The target is a bacterial cupin domain-containing protein.

Target sequence: MPFIAHHDAPAFSLHGASFTGLASPTRGATETAVWLVALAPGTPGTPHQLTREEVFIGLEGQASATVGDETHEITPGSALIVPAHTTFTINNHSDAPFRAVAVLPVGGQAMLAGQAPFTPPWAA

Starting nanobody, numbered sequentially rather than by an antibody scheme: QLQLVESGGGLVQAGGSMRLSCAASGSIDDYWMGWHRQAPGKQRELVAAIRNELAVYDDSVKGRFTISRDNTKNTVYLQMNSLKVEDTAVYYCARYNNSTFEPEYWGQGTQVTVSS

The two are predicted to dock like this:
């Protein structure tokens, strides 16, 4: 079935970040992975890259994103496009939660410095 | 063939603590390793997973469970604190395919029973 109810979506925590897995191969998607991301107030980001382009759409709050040498503020209704193999970090320096939708092609992998690529649990 | 052997399960009172171990017969370096659990009548669900320094947790166990690994022993641990009756399940260790994040190898499971 091509429908994922919120109460059926798995949620994952990684320090101050929370990820709600929505569309992914495990849940029936073949081409596009989609999840919700929330950053608790004051959450710093971890620099990383993806092997495919990733798009974030702001839903709530604000966060500072550094993509390569450029810094942008993500707010509700804005979109951030992170090109493949480009180091980026998203930080929530504010007093409120930041929430966004993240979109990545199925098969896209995360890369941390000095480590082999891997598929994040929320995108699998 | 990689073998995974869980140990450490048993009976514990609610609010108590327990540590599960999963010994692997081969290398776990650079692999996602994880714990799943299956309560009666439910599907097997991910509890926690770790790859190198990166650990992720299901929200239901956040702040109560800690996954860790000992590279010298090829062993993964799950420290479970503040246990609730709802944590009662068979706990399975898994090694994942990193490219798909799908479990490829499973242990036989260890029962954890939390009594009120």
């Amino acid at each position: 079935m091509p429908f994922i109810a919120h109460h059926d979506a798995p949620a994952f925590s990684l320090h101050g970040a929370s990820f709600t897995g929505l569309a992914s191969p495990t849940r029936g998607a073949t081409e596009t992975a989609v999840w919700l991301v929330a950053l608790a107030p004051g959450t710093p980001g971890t620099p990383h890259q993806l092997t495919r382009e990733e798009v974030f759409i702001g839903l709530e709050g604000q966060a500072s994103a550094t993509v390569g040498d450029e810094t942008h503020e993500i707010t509700p209704g804005s979109a951030l496009i992170v090109p493949a193999h480009t180091t980026f970090t998203i930080n929530n320096h504010s007093d409120a939660p930041f929430r966004a939708v993240a979109v990545l092609p199925v098969g896209g992998q995360a890369m941390l410095a000095g480590q082999a690529p891997f598929t994040p649990p929320w995108a699998a | 063939q990689l073998q995974l052997v869980e140990s450490g399960g048993g009976l514990v009172q609610a609010g108590g603590s327990m540590r599960l171990s999963c010994a692997a017969s081969g290398s776990i370096d650079d692999y996602w390793m994880g714990w799943h659990r299956q309560a009666p009548g439910k599907q097997r669900e991910l509890v926690a997973a770790i790859r190198n320094e990166l650990a992720v947790y299901d929200d239901s166990v956040k702040g109560r469970f800690t996954i860790s690994r000992d590279n010298t022993k090829n062993t993964v641990y799950l420290q479970m604190n503040s246990l609730k009756v709802e944590d009662t399940a068979v706990y399975y260790c898994a090694r994942y395919n990193n490219s798909t994040f799908e479990p490829e190898y499973w242990g036989q499971g260890t029962q954890v029973t939390v009594s009120s």

All structures and outcomes here are computed predictions, not measurements, and real binding may differ.

## A shorter acid at 53

Q: The binder's Glu53, in CDR2, has no lasting contact with the target. What does E53D do?

A: The mutant ranks about level with the starting design, which remains the parent, the best design so far. Asp53 finds no steady partner either, so shortening the side chain while keeping its charge probably changes little.

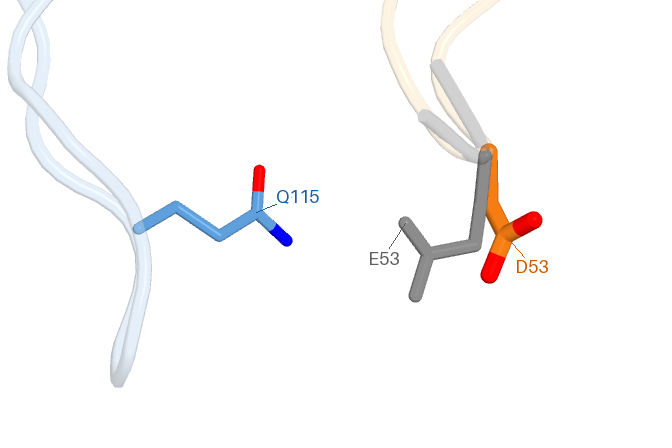
E53D near the target's Gln115, with the old side chain in gray, the new one in orange and the target in blue. Only one of the repeated predictions is pictured each time, with dashes for its possible hydrogen bonds; some don't hold up in repeat predictions, and the text doesn't count them.

## Histidine at 98

Q: In CDR3, the binder's Asn98 forms a backbone-to-backbone hydrogen bond with the target's Thr119. How does N98H fare?

A: It ranks worse, and Asn98 stays. The mutant cannot be placed reliably on the target, so its contacts are unknown. One possibility is that the bulkier ring disturbs the loop, since even a backbone bond depends on the side chain fitting.

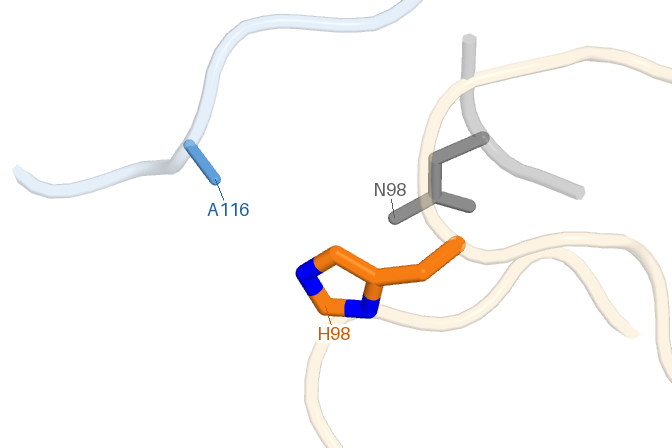
N98H beside the target's Ala116.

## Leucine at 101

Q: The binder's Phe101, also in CDR3, rests against the target's Pro121 and Ala124. What happens with F101L?

A: Predicted affinity falls sharply, and the replacement is dropped. No trustworthy binding arrangement emerges. Leucine is still hydrophobic, which suggests that the size or flat face of the ring matters. Aromatic rings often stack well against proline.

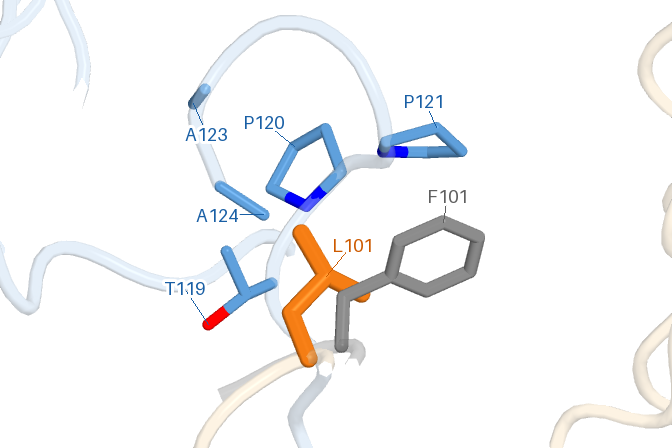
F101L laid onto the parent's pose, near the target's Pro120, Pro121 and Ala124.

## Glutamine at 101

Q: F101Q puts a polar amide where the binder's ring meets the target's Pro121 and Ala124. Where does this mutant rank?

A: Far lower than the parent, which keeps Phe101. Its position on the target is again uncertain. With both a greasy and a polar substitute faring badly, the missing ring is the likeliest common cause.

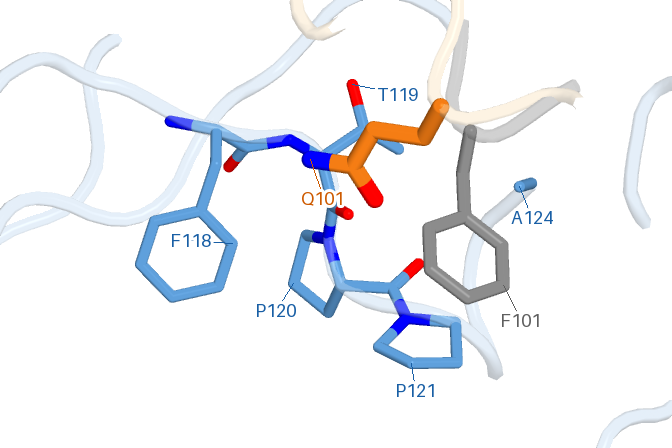
F101Q superimposed on the parent's pose, with the target's Phe118, Pro121 and Ala124.

## Positions 53 and 99

Q: The binder's Glu53 has no regular partner, while the backbone of its CDR3 residue Ser99 hydrogen-bonds to the target's Thr119. What should we expect of E53A/S99M?

A: The pair is predicted to be very harmful, and neither replacement is kept. The complex is too uncertain to read contacts from. Methionine might unsettle CDR3, or the lost charge at 53 might matter, but this mutant cannot separate the two.

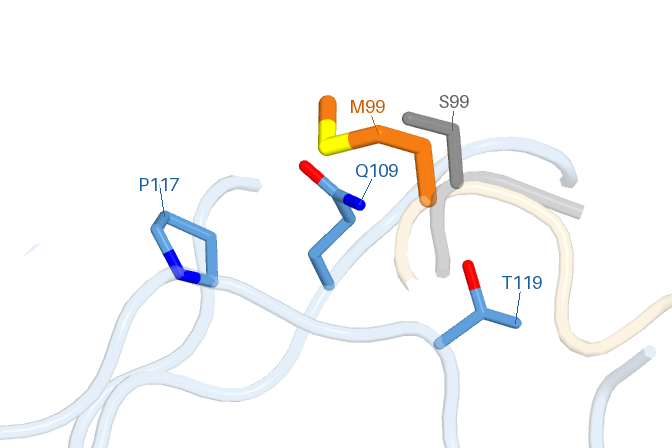
S99M with the target's Gln109, Pro117 and Thr119.

## Phenylalanine at 51

Q: Arg51, in the binder's CDR2, hydrogen-bonds to the target's Gln115 and the backbone of Ala116, and lies against Phe118. How does R51F compare?

A: It is predicted to bind more tightly and becomes the parent. Phe51 gives up both hydrogen bonds and leans on Gln115 and Phe118. The binder's Asn52 also gains close contact with Gln115, and its Asn98 with Phe118. Burying a ring here may be worth more than polar bonds that must compete with water.

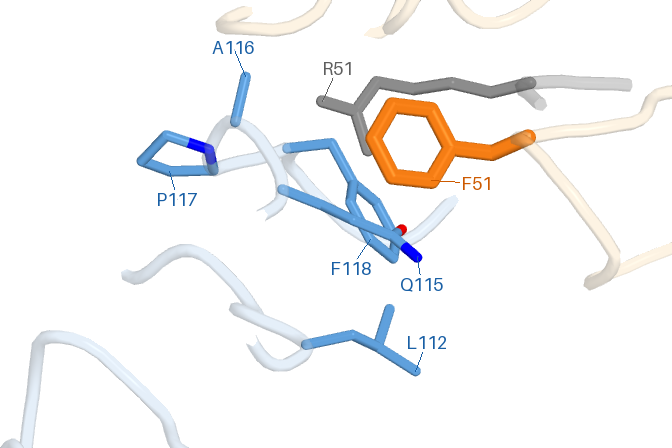
R51F among the target's Leu112, Gln115, Ala116 and Phe118.

## Methionine at 58

Q: At the end of CDR2, the binder's Asp58 only grazes the target's Ala11. What does D58M bring?

A: The mutant ranks higher, so D58M joins R51F in the parent. Met58 reaches the target's Pro10 and Phe12. A flexible, nonpolar chain plausibly suits these two rings better than a short, charged one.

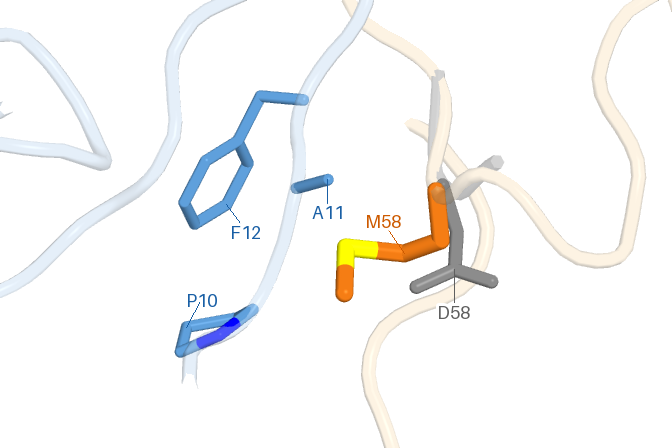
D58M alongside the target's Pro10, Ala11 and Phe12.

## Serine at 30

Q: Asp30, in the binder's CDR1, makes only glancing contact with the target's Gln115. What is the effect of D30S?

A: Predicted affinity falls, and Asp30 is retained. Ser30 has no consistent contact with the target. So small a change in contacts does not really explain the result, though the acid may help position the loop.

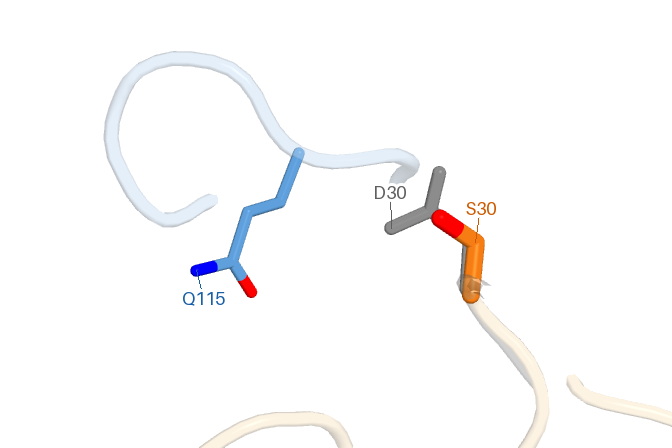
D30S near the target's Gln115.

## Positions 55 and 100

Q: The binder's Ala55 in CDR2 brushes the target's Ser13 and Leu14, and Thr100 in CDR3 brushes the target's Thr119 and Ala124. How does A55Q/T100N rank?

A: Better, and both replacements pass into the parent. The new side chains touch the same neighbors just as lightly, while the binder's Phe101 loses contact with Ala124. The contacts offer no explanation, and neither replacement can be credited alone.

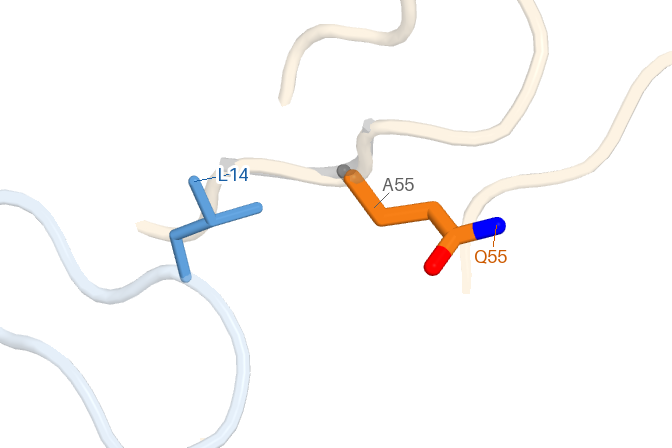
A55Q next to the target's Leu14.

## Leucine at 56

Q: In this parent, Val56 of CDR2 sits against the target's Phe12 and Trp122. What comes of adding one carbon with V56L?

A: Predicted affinity rises, and Leu56 is carried forward. It keeps contact with Phe12 and meets the target's Pro121 in place of Trp122. Elsewhere, the binder's Asp30 settles against the target's Ala116, and the binder's Asp59 loses a hydrogen bond to the target's Ser13. The longer side chain probably fills the space between Phe12 and Pro121 more fully.

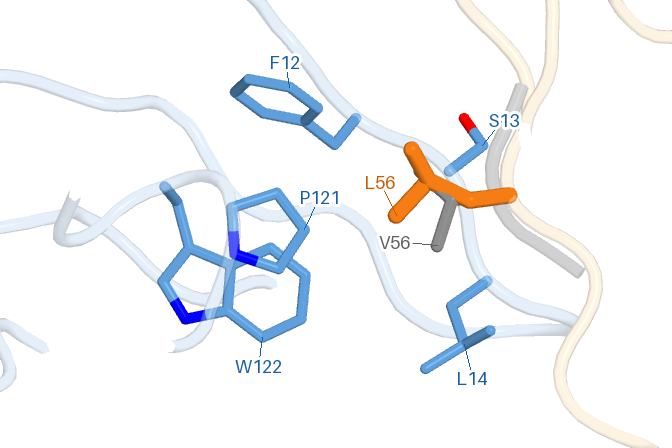
V56L amid the target's Phe12, Leu14, Pro121 and Trp122.

## Tyrosine at 51

Q: The binder's Phe51 lies against the target's Gln115 and Phe118. F51Y adds a hydroxyl to the ring. With what result?

A: The mutant is predicted to bind much more weakly, so Phe51 stays. Tyr51 still touches Phe118 and gains a hydrogen bond to the target's Ala116 backbone, but no longer rests on Gln115. The binder also loses Asp30's contact with Ala116 and a hydrogen bond that Glu53 makes to Gln115 in the parent. Accommodating the hydroxyl seems to shift the surroundings, costing more than the new bond returns.

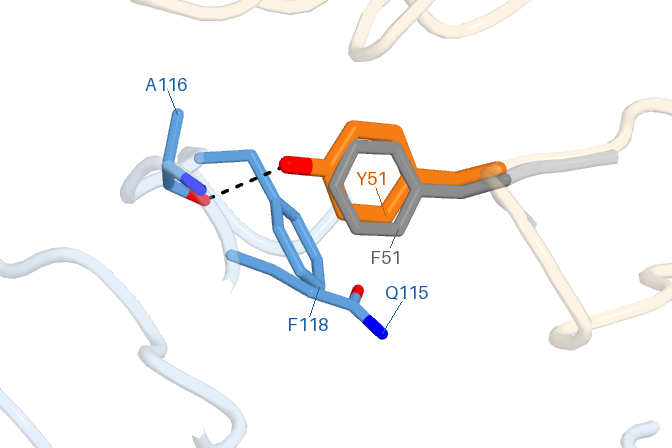
F51Y with the target's Gln115, Ala116 and Phe118.

## Tyrosine at 98

Q: The binder's Asn98 now touches the target's Phe118 as well as bonding to the backbone of Thr119. How does N98Y do?

A: It ranks far worse and is set aside. The prediction gives no dependable placement for this mutant. As with histidine, a ring may be too bulky for the way this loop meets the target.

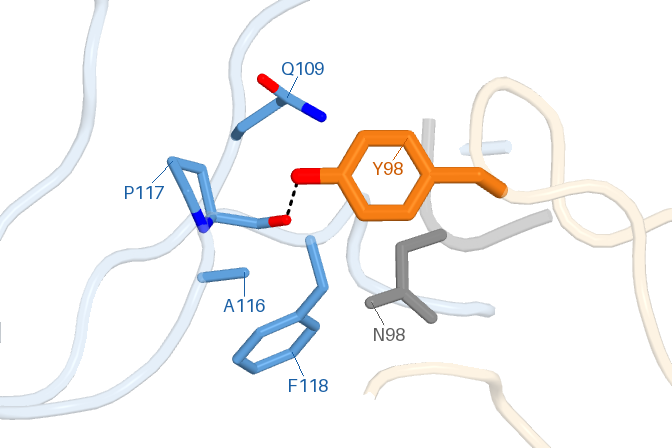
N98Y near the target's Gln109, Pro117 and Phe118.

## Valine at 54

Q: Leu54, in the binder's CDR2, nestles among the target's Leu14, Leu112 and Phe118. What follows from L54V?

A: A steep fall in predicted affinity, so the parent keeps leucine. Val54 reaches only Leu14. The binder's Glu53 loses its hydrogen bond to the target's Gln115, although Asp59 regains its bond to the target's Ser13. Valine appears too short to bridge a hydrophobic patch formed by two distant stretches of the target chain.

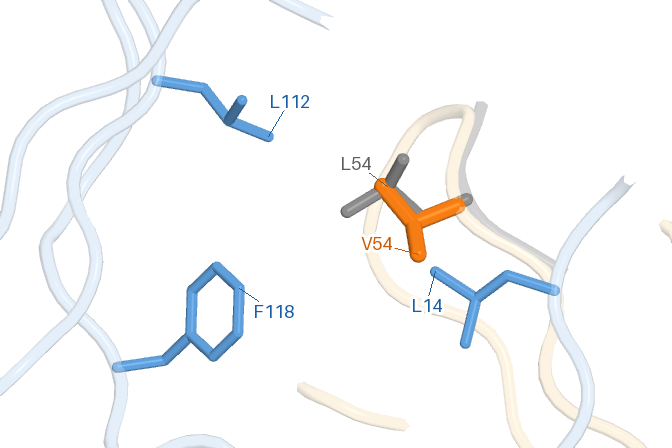
L54V facing the target's Leu14, Leu112 and Phe118.

## Positions 32 and 56

Q: The binder's Trp32, in CDR1, covers the target's Phe118 and Pro121, while Leu56 touches the target's Phe12 and Pro121. What about W32Y/L56A?

A: This mutant ranks much lower, and both replacements are discarded. How it would sit on the target is unclear. Shrinking two side chains around Pro121 may hollow out the interface, but their separate shares are unknown.

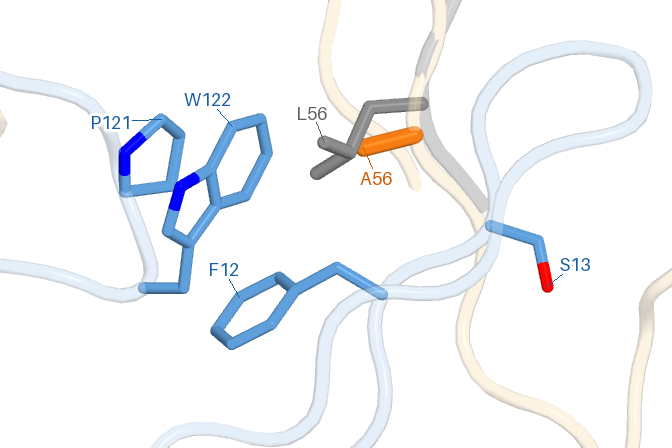
L56A laid onto the parent's pose, with the target's Phe12, Pro121 and Trp122.

## Isoleucine at 51

Q: F51I puts a branched aliphatic chain where the binder's ring meets the target's Gln115 and Phe118. How does it compare?

A: It is predicted to be strongly harmful, and Phe51 remains. Ile51 touches only Phe118. The binder's Asp30 also parts from the target's Ala116, and its Leu54 from the target's Leu112. Taken with arginine and tyrosine, this suggests that the site prefers a flat ring without a polar tip.

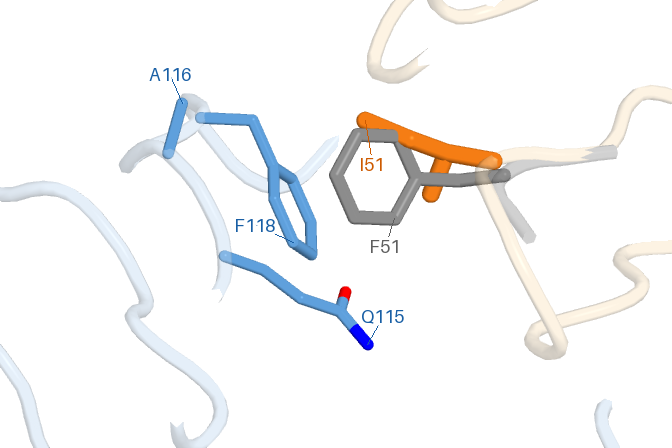
F51I beside the target's Gln115, Ala116 and Phe118.

## Phenylalanine at 58

Q: In the current parent, Met58 lies against the target's Phe12. What does M58F do there?

A: The mutant ranks far lower, leaving methionine in place. Phe58 contacts the target's Pro10 instead of Phe12. Nonpolar character alone seems insufficient: methionine can bend toward Phe12, where a rigid ring perhaps cannot.

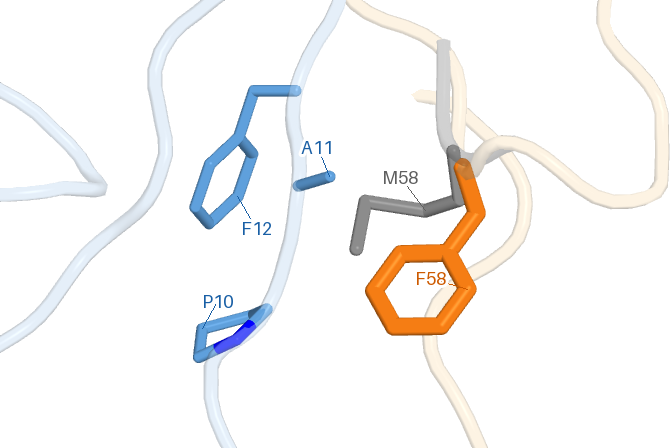
M58F by the target's Pro10, Ala11 and Phe12.

## Positions 98 and 100

Q: The binder's Asn98 touches the target's Phe118 and shares a backbone hydrogen bond with Thr119, while the binder's Asn100 skims the target's Thr119 and Ala124. What is the outcome of N98S/N100D?

A: Much weaker binding is predicted, and neither replacement is adopted. Ser98 loses both contacts, its backbone bonding to the target's Gln109 instead, while Asp100 stays at the fringe. A shift in CDR3 is a plausible cause, but either the smaller side chain or the new charge could drive it.

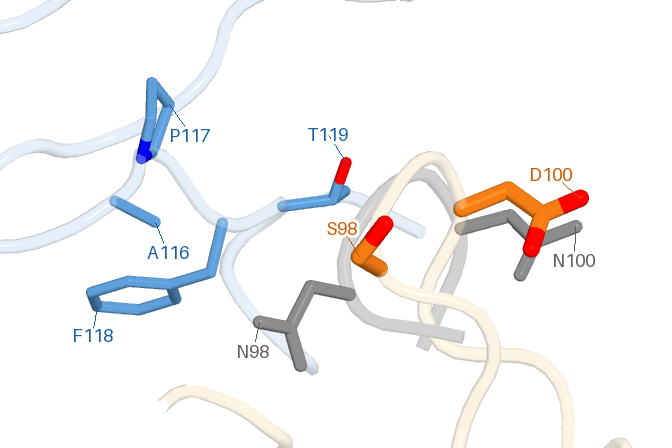
N98S/N100D with the target's Ala116, Pro117, Phe118 and Thr119.

## What the predictions favor

The best design is R51F/A55Q/V56L/D58M/T100N. It ranks far better than the starting nanobody, and its interface is predicted with confidence.

Final sequence: QLQLVESGGGLVQAGGSMRLSCAASGSIDDYWMGWHRQAPGKQRELVAAIFNELQLYMDSVKGRFTISRDNTKNTVYLQMNSLKVEDTAVYYCARYNNSNFEPEYWGQGTQVTVSS

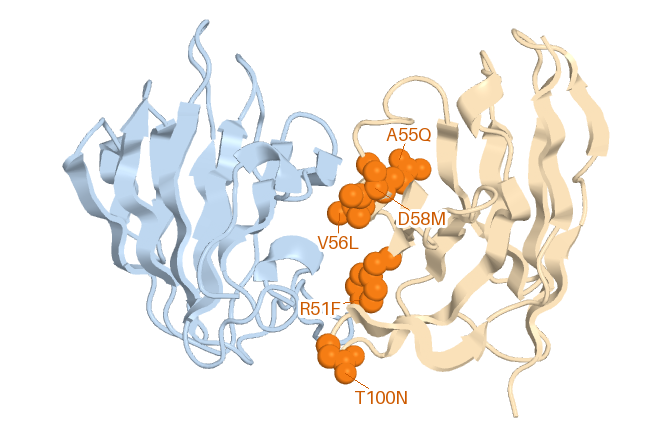
The whole final complex, with the target in pale blue, the binder in pale orange and the side chains that differ from the start as orange spheres.

The predictions favor a binder that covers the target's Phe12, Leu14, Leu112, Phe118 and Pro121 with closely fitted nonpolar side chains. CDR2 supplies much of this: a plain aromatic ring at 51, the reach of leucine at 54 and 56, and a flexible methionine at 58. The binder's Phe101 offers Pro121 a ring, as does Trp32, though the latter is never replaced alone. Framework Leu46 adds contact with Phe12.

Around this core, the backbone of the binder's Tyr57 hydrogen-bonds to the target's Ser13, the backbones of Asn98 and Ser99 to the target's Thr119, and Asn52 and Glu53 bond to the target's Gln115. The predictions favor keeping the binder's compact Asn98 and acidic Asp30, while either acid serves at 53 in the starting design.

They disfavor rings at binder position 98, loss of the ring at 101, a shorter chain at 54, phenylalanine at 58, and a hydroxyl or an aliphatic substitute at 51. On this surface, a side chain's fit appears to count for more than hydrophobicity alone or an extra hydrogen bond.